# Mutating a nanobody against a Sorangium cellulosum plasmid stabilization protein

The target was a plasmid stabilization protein from the bacterium Sorangium cellulosum, and the binder was a nanobody (VHH).

Target sequence: MKWTVDWTPTAIDSFQRIPWRDAERVAAAVYRLADTGEGALYVMPSDPTVMARLRIGSYRVRLTRDVRERVLRIWWVYRV

Starting nanobody: QVQLVESGGGLVQAGGSLKVSCAASGRFSSLYAMAWFRQAPGKEREFVSGITLVGRTEYADSVKGRFTISRDNTKNTVSLQMDSLKPEDTAVYYCAASRYPPSLFSPPEGYDYWGQGTQVTVSS

Predicted complex (target, then binder):
């Protein structure tokens, strides 16, 4: 089931702060999640906003899922 | 739904500079890639330059070093600064956008949205 990806301004800023090849690889994983549902996705059990984390190697993407509108909203990327 | 509107075209002397801009309305934050194409009379539409929301840029060989693409997500614009203009740069310049990361920037089929174009004319 296909979802729309929505990039928040904070997500764009955080993606622009990492090497562009890494950012493109991480973004590709976001679109794969939106298109196929595949990905290493972890949902924080205690978060009332149902914030999720998608893991791509040493990177994590924080996102929310709007089921009603079928939107994956991307908040930021970080490296661990 | 996204609408793209180009502006900034005009007449300029060879060796001069011009900046064209593209304003996106609607869900600009959903656009991954934006690009400029151009079409001269009697020729095929050709890729000029592209930029992704993560900052990757590409340029056609014929414009490298002379043109600079930039993107301002806070103003929902993409711009093309054109320096050292030549008569062969004369064309209608089109803004294009895609919701998905392109594997290649140059095929026009990779873009979902197109503007109406703005005329750039470079006189000798």
């Amino acid at each position: 089931m296909k979802w729309t990806v929505d990039w928040t301004p904070t997500a764009i800023d955080s993606f622009q702060r990492i090497p562009w090849r890494d950012a493109e690889r991480v973004a590709a994983a976001v679109y794969r999640l939106a298109d196929t549902g595949e990905g290493a996705l972890y949902v924080m059990p205690s978060d009332p906003t149902v914030m999720a984390r998608l893991r791509i190697g040493s990177y994590r993407v924080r996102l929310t899922r709007d089921v009603r509108e079928r939107v994956l909203r991307i908040w930021w990327v970080y490296r661990v | 739904q996204v609408q793209l509107v180009e502006s900034g075209g005009g007449l300029v002397q060879a060796g001069g500079s011009l900046k064209v801009s593209c304003a996106a309305s609607g869900r600009f934050s959903s656009l991954y890639a934006m690009a400029w194409f151009r079409q001269a009379p009697g020729k095929e539409r050709e890729f000029v330059s592209g930029i992704t929301l993560v900052g990757r840029t590409e340029y056609a060989d014929s414009v490298k070093g002379r043109f600079t693409i930039s993107r301002d997500n806070t103003k929902n614009t993409v711009s093309l600064q054109m320096d050292s203009l030549k008569p062969e740069d004369t064309a209608v310049y089109y803004c294009a956008a895609s919701r998905y990361p392109p594997s290649l920037f140059s095929p026009p089929e990779g873009y979902d949205y197109w503007g109406q174009g703005t005329q750039v004319t470079v006189s000798s």

The site on the target combined a helical face, including Ile12, Phe15, Trp20, Ala23, Glu24, Ala27 and Tyr31, with a strand carrying Thr4 to Trp7. At the start, the binder's CDR1 loop reached both strand and helix, CDR2 lay against mostly nonpolar residues, and CDR3 met target Tyr31. Nanobody residues are numbered sequentially rather than by an antibody scheme.

All structures and outcomes here were computed, and none was verified by experiment. Each mutant was compared with the parent sequence, meaning the best design up to that point.

## 1. Arg27→Thr, Ser30→Gly, Tyr32→Gln and Arg99→Asp

Predicted engagement of the target by this mutant waned sharply. In the parent sequence, binder Tyr32 rested against target Ala27 and Tyr31, and the backbone of binder Arg99 hydrogen-bonded to that same tyrosine. The mutant could not be placed reliably, so loss of the aromatic ring was only one possible cause.

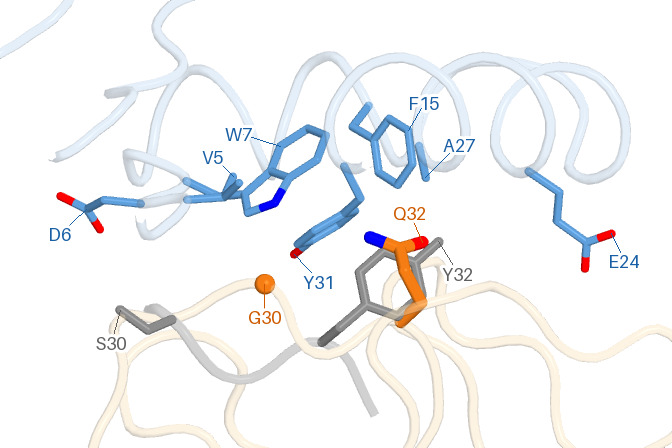
Tyr32→Gln and Ser30→Gly near target Trp7, Ala27 and Tyr31, with old side chains gray, new ones orange and target residues blue. Each close-up shows one of several predicted models, with close polar atoms joined by dashes; the description keeps to bonds found in a majority of the models.

## 2. Ser29→Met and Arg99→Tyr

Set against the parent sequence, this pair gave far inferior predicted binding. Binder Ser29 had hydrogen-bonded to target Asp6, a role that methionine fills poorly. No dependable pose emerged to separate that loss from the change at binder position 99.

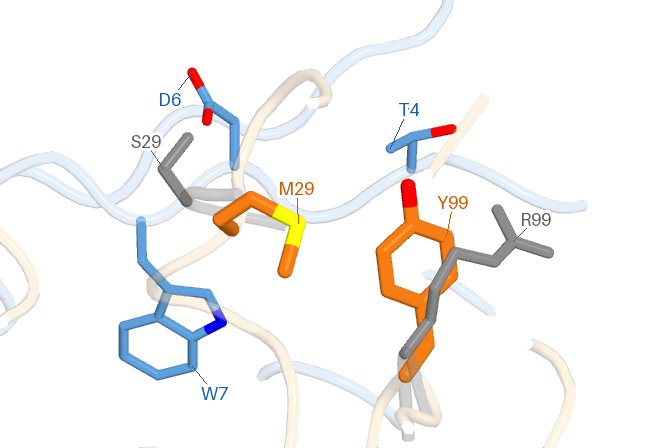
Arg99→Tyr and Ser29→Met, overlaid on the parent pose, with target Thr4, Asp6 and Trp7.

## 3. Ser30→Asp, Tyr32→Asp, Thr52→Phe and Tyr100→Phe

With these mutations present, the binder's modelled hold loosened greatly, and its position became uncertain. Binder Tyr32 and Tyr100 had both leaned on target Tyr31. Phenylalanine preserves a ring, whereas aspartate replaces it with a charge that is costly to bury, though no mutation was tested alone.

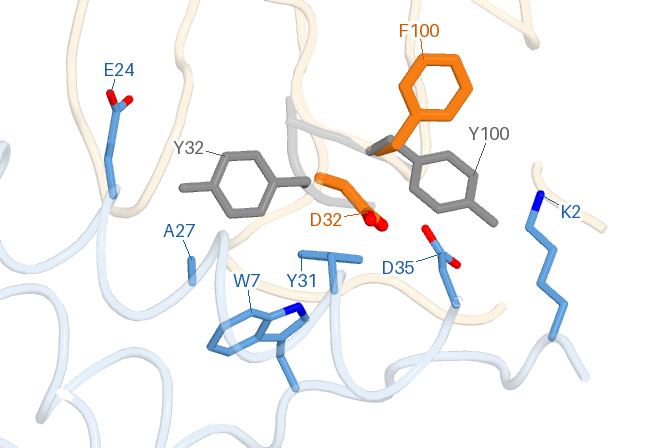
Tyr100→Phe and Tyr32→Asp, overlaid on the parent pose, with target Glu24, Tyr31 and Asp35.

## 4. Ser29→Val and Tyr32→Gly

Computed engagement by this double mutant waned. Valine lacked the hydroxyl that binder Ser29 had offered target Asp6, and glycine left no side chain to cover target Ala27 and Tyr31. Either loss could have mattered, but there was no trustworthy pose, and the starting design remained the parent sequence.

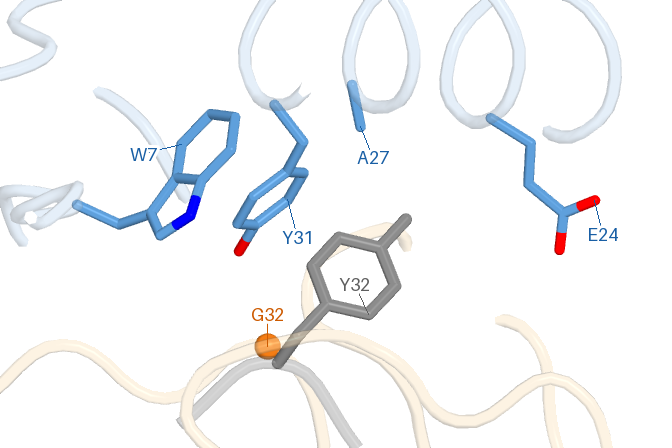
Tyr32→Gly with target Trp7, Glu24, Ala27 and Tyr31.

## 5. Arg27→Lys and Tyr100→Gln

Compared with the parent sequence, this mutant showed superior predicted binding. Binder Arg27 had only grazed target Val71, whereas Lys27 formed a salt bridge with target Glu69. Binder Gln100 lay against target Tyr31, as the tyrosine had.

Nearby, binder Arg99 gained packing on target Tyr31 and a hydrogen bond to the backbone of target Trp3, while binder Tyr32 traded target Tyr31 for Glu24. The new charge pair or this rearrangement may have helped. Both mutations were carried forward.

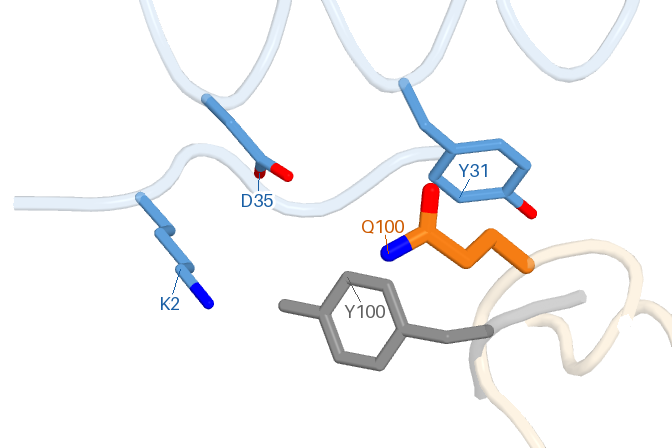
Tyr100→Gln with target Lys2, Tyr31 and Asp35.

## 6. Ser30→Arg and Arg99→Thr

Once this pair was introduced, the predicted hold loosened. Binder Arg30 lay against target Trp7 and Pro9 but lacked serine's hydrogen bond to the Trp7 backbone. Binder Thr99 kept a backbone hydrogen bond to target Tyr31, while losing arginine's bond to target Trp3 and salt bridge with target Asp35. These polar losses perhaps outweighed any relief from removing a positive charge near target Lys2.

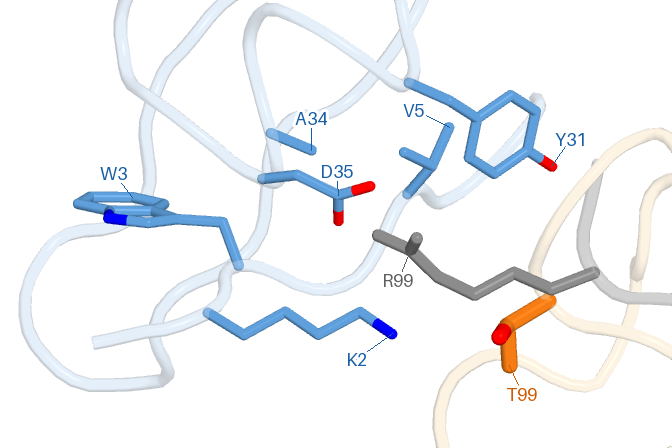
Arg99→Thr with target Lys2, Trp3, Tyr31 and Asp35.

## 7. Ser29→Ile, Ser30→Asn, Tyr32→Asp and Leu53→Ile

Modelled engagement by this mutant fell steeply. Binder Asp32 hydrogen-bonded to target Tyr31 but gave up the ring's packing on target Trp7, Glu24 and Ala27. Binder Asn30 lost the hydrogen bond to the target strand, and binder Ile29 made no lasting contact. Binder Ile53 still met target Trp7 and Ile12, but no longer Gln16. Binder Arg99 also lost contacts, suggesting a disturbance spread across the loops.

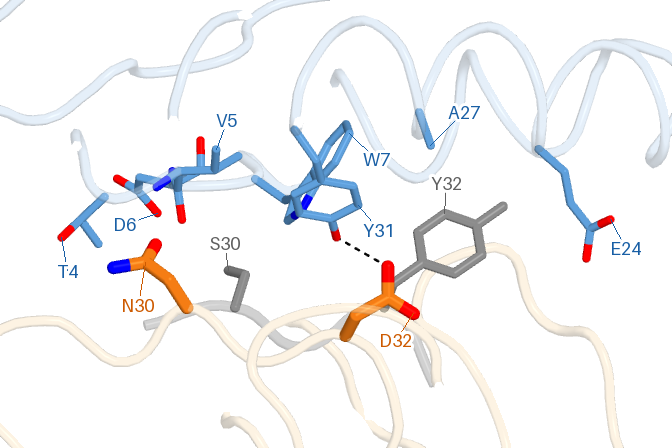
Ser30→Asn and Tyr32→Asp with target Val5, Trp7, Glu24 and Tyr31.

## 8. Phe28→Tyr, Ser30→Thr, Thr52→Asn and Leu53→Tyr

Beside the parent sequence, this mutant was predicted to bind far less well. Binder Phe28 had touched target Val71, and binder Leu53 had nestled against target Trp7 and Ile12. Larger, more polar tyrosines may have suited those surfaces poorly, but the mutant had no credible pose in which to check this.

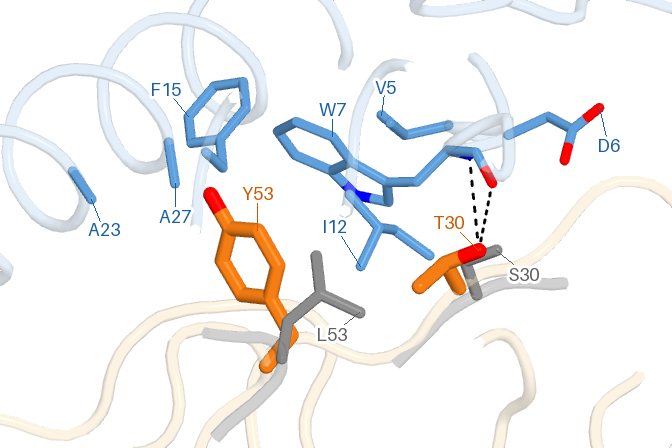
Ser30→Thr and Leu53→Tyr with target Val5, Trp7 and Ile12.

## 9. Val54→Phe and Pro101→Val

With these two mutations in place, the computed hold tightened. Binder Val54 had packed only against target Phe15. Phe54 reached target Trp7, Ile12, Phe15, Ala23 and Ala27, and its backbone hydrogen-bonded to target Gln16. The small alanines plausibly left a nonpolar hollow that a ring filled better than valine.

Binder Val101 kept proline's contacts with target Glu24 and Ala27 and exchanged target Tyr31 for Ala28. Credit could not be divided between the mutations, and both entered the parent sequence.

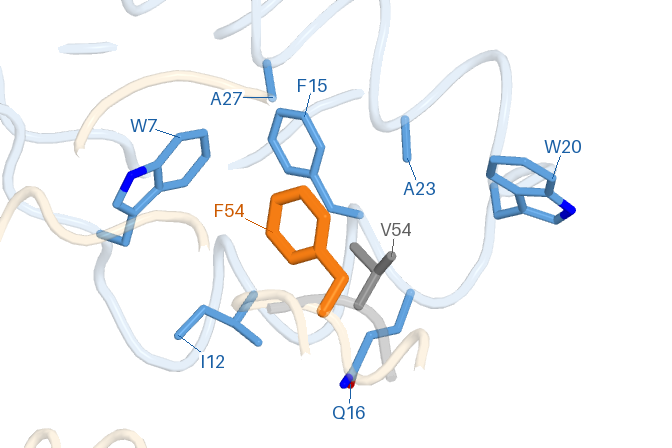
Val54→Phe with target Trp7, Ile12, Phe15, Ala23 and Ala27.

## 10. Lys27→Arg and Arg99→Gln

Predicted engagement by this mutant persisted essentially unchanged. Binder Arg27 only brushed target Thr4, where lysine had packed, and binder Gln99 lost the links to target Trp3 and Asp35. The contacts did not explain why this cost so little. The parent sequence was retained.

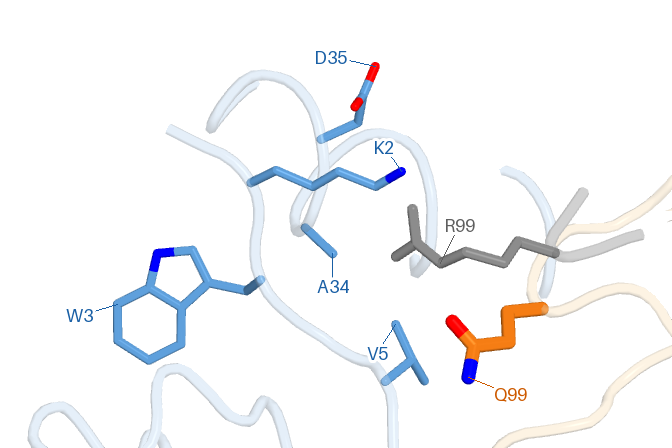
Arg99→Gln with target Lys2, Trp3 and Asp35.

## 11. Ser30→Pro, Leu53→Trp, Phe54→Tyr and Arg56→Gly

Judged against the parent sequence, modelled binding was far inferior, with no reliable placement. Binder Ser30 had hydrogen-bonded to the backbone of target Val5, and proline has neither a hydroxyl nor a backbone NH. Glycine could not replace the salt bridge from binder Arg56 to target Glu24. The larger side chains at binder positions 53 and 54 may also have crowded the site.

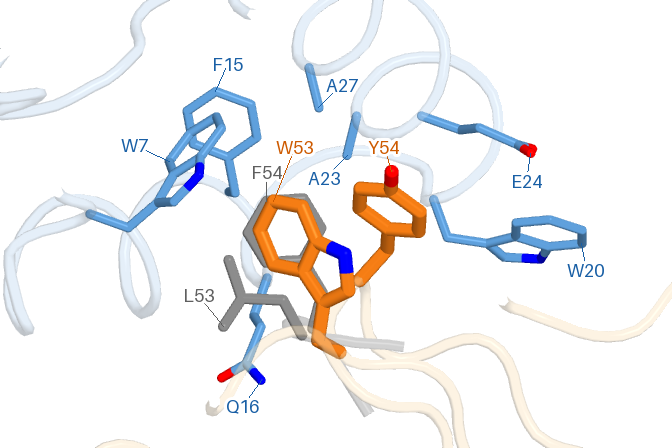
Phe54→Tyr and Leu53→Trp with target Trp7, Phe15 and Ala23.

## 12. Tyr32→Ala and Leu53→Tyr

Given these two mutations, the expected hold slackened greatly, and no convincing pose was found. Alanine could reproduce neither binder Tyr32's hydrogen bond to target Glu24 nor its packing on target Tyr31. Tyrosine at binder position 53 again accompanied a large loss, though again alongside another change.

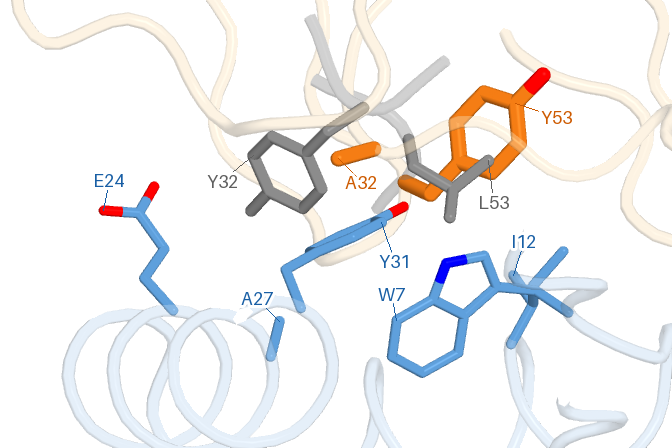
Leu53→Tyr and Tyr32→Ala with target Trp7, Ile12, Glu24 and Tyr31.

## 13. Thr52→Tyr, Leu53→Ser, Phe54→Leu and Arg56→Lys

Computed engagement by this CDR2 mutant dropped markedly. Binder Leu53 and Phe54 had jointly covered target Trp7 and Ile12, and their replacements offered less nonpolar surface. Tyrosine added bulk where binder Thr52 had scarcely reached target Glu24. With the pose unresolved, both explanations stayed tentative.

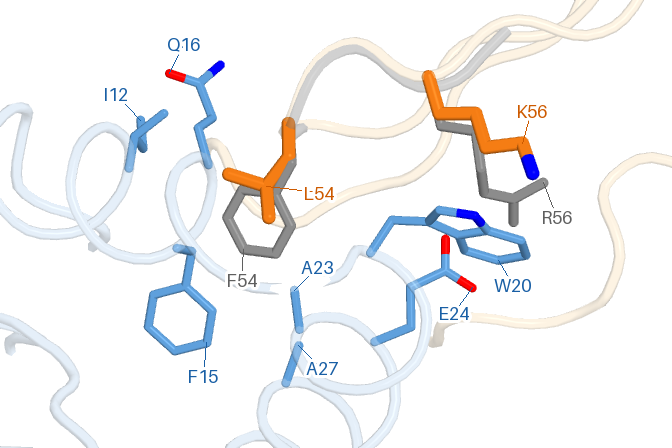
Phe54→Leu and Arg56→Lys, overlaid on the parent pose, with target Phe15, Trp20 and Glu24.

## 14. Ser30→Phe, Tyr32→Arg, Arg56→Tyr and Arg99→His

Relative to the parent sequence, predicted binding was much poorer, and the binder shifted on the target. Binder Phe30 lost the hydrogen bonds to target Val5, and binder Tyr56 stayed against target Trp20 without the salt bridge to target Glu24. Binder Arg32 still met target Tyr31 and bonded to the target backbone at Glu24, while binder His99 had no stable partner. The retained packing apparently could not offset the lost polar interactions.

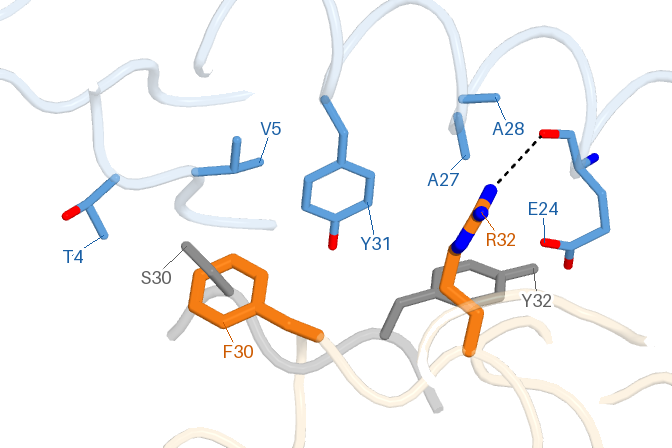
Tyr32→Arg and Ser30→Phe with target Val5, Glu24 and Tyr31.

## 15. Lys27→Arg, Thr52→Ser, Arg99→Gln and Leu104→Asn

With this set present, the modelled hold tightened. Binder Arg27 kept the packing on target Thr4 and engaged target Glu69 through a salt bridge and a hydrogen bond to its backbone. Binder Gln99 only skimmed target Tyr31, against which binder Val101 now packed.

The mutations at 27 and 99 had been about neutral in mutant 10, so the difference lay with Thr52→Ser, Leu104→Asn or both. Neither new residue steadily touched the target, suggesting an indirect effect on loop shape. All four mutations were carried forward.

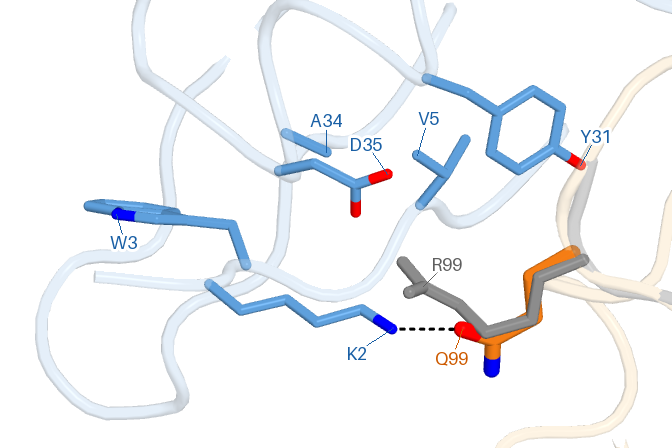
Arg99→Gln with target Trp3, Tyr31 and Asp35.

## 16. Phe54→Arg and Val101→Ser

Predicted engagement by this mutant waned drastically, leaving no well-defined pose. Binder Phe54 had occupied the nonpolar patch around target Phe15, and binder Val101 had lain along target Glu24, Ala27, Ala28 and Tyr31. A charged side chain and a small polar one were probably poor substitutes for that packing.

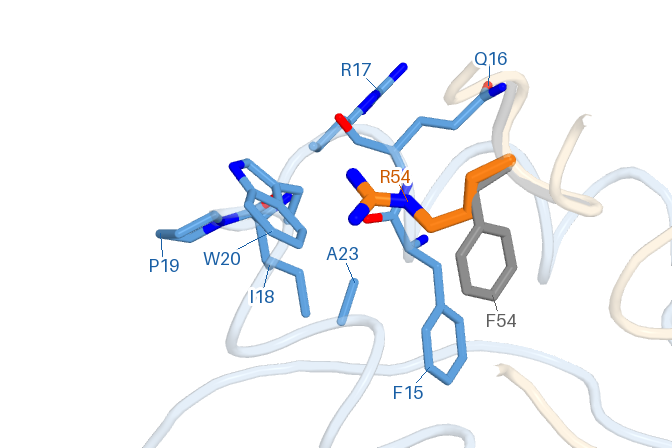
Phe54→Arg, overlaid on the parent pose, with target Phe15, Gln16, Trp20 and Ala23.

## 17. Tyr32→Phe and Phe54→Val

Weighed against the parent sequence, this pair gave far inferior computed binding. Binder Phe32 preserved the ring's packing but lost the hydrogen bond to target Glu24. Binder Val54 touched target Phe15, Ala23 and Glu24 but no longer Trp7, Ile12, Gln16 or Ala27. New contacts from binder Ser52 and Arg56 to target Glu24 did not compensate, implying that the hydroxyl at 32, the ring at 54 or both mattered.

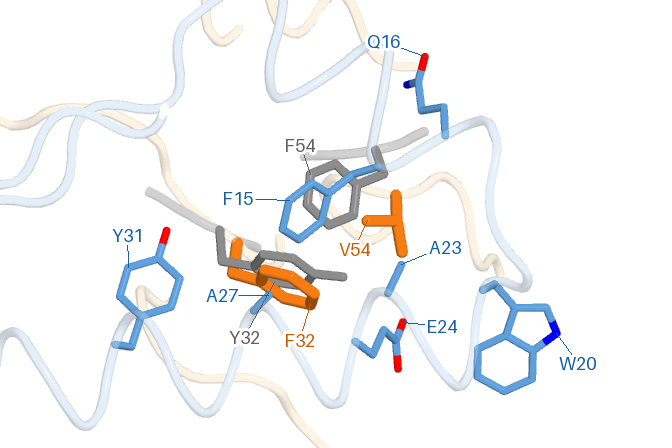
Phe54→Val and Tyr32→Phe with target Phe15, Ala23, Glu24 and Tyr31.

## 18. Leu53→Lys and Arg56→Lys

With both lysines present, the predicted hold loosened severely, and the binder could not be positioned with confidence. One put a charge where binder Leu53 had met target Trp7 and Ile12. The other kept the charge of binder Arg56 but lacked its flat guanidinium group, which may have suited target Trp20 and Glu24 together. Neither was kept.

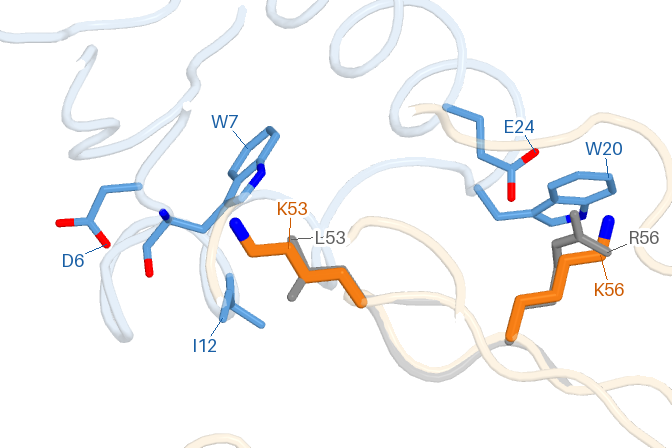
Leu53→Lys and Arg56→Lys, overlaid on the parent pose, with target Trp7, Ile12, Trp20 and Glu24.

## What the target asked of a binder

Mutant 15 was the best design, with predicted binding far better than at the start and a moderately confident modelled interface. It carried Thr52→Ser, Val54→Phe, Arg99→Gln, Tyr100→Gln, Pro101→Val and Leu104→Asn, while position 27 had returned to arginine.

Final nanobody: QVQLVESGGGLVQAGGSLKVSCAASGRFSSLYAMAWFRQAPGKEREFVSGISLFGRTEYADSVKGRFTISRDNTKNTVSLQMDSLKPEDTAVYYCAASQQVPSNFSPPEGYDYWGQGTQVTVSS

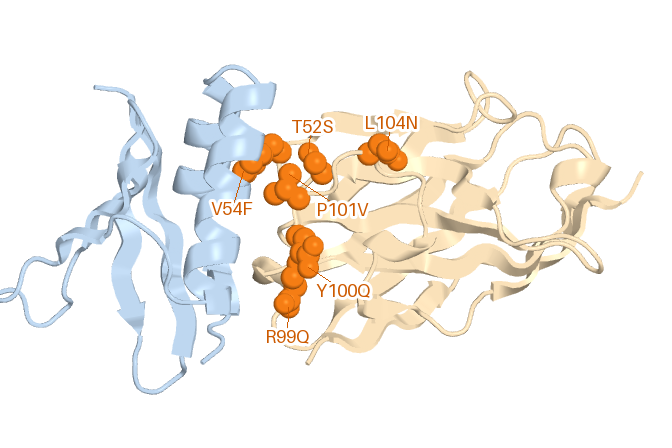
The final complex, with the target pale blue, the binder pale orange and side chains that differ from the start as orange spheres.

The predictions favored a nonpolar core: binder Phe54 among the target's Trp7, Ile12, Phe15 and helical alanines, binder Leu53 beside it, and a compact valine at binder position 101 along the helix. Around that core, they favored specific polar partners. Binder Tyr32 and Arg56 each combined packing with a bond to target Glu24, small serines at binder positions 29 and 30 hydrogen-bonded to the target strand, and a basic residue at binder position 27 could pair with target Glu69. The salt bridge from binder position 99 to target Asp35 was dispensable.

Because mutations always came in groups, these preferences for single positions remained inferences. On that evidence, the predictions argued against putting charge at binder positions 53 or 54, shrinking Phe54, enlarging Leu53 to an aromatic residue, or replacing Ser30, Tyr32 or Arg56.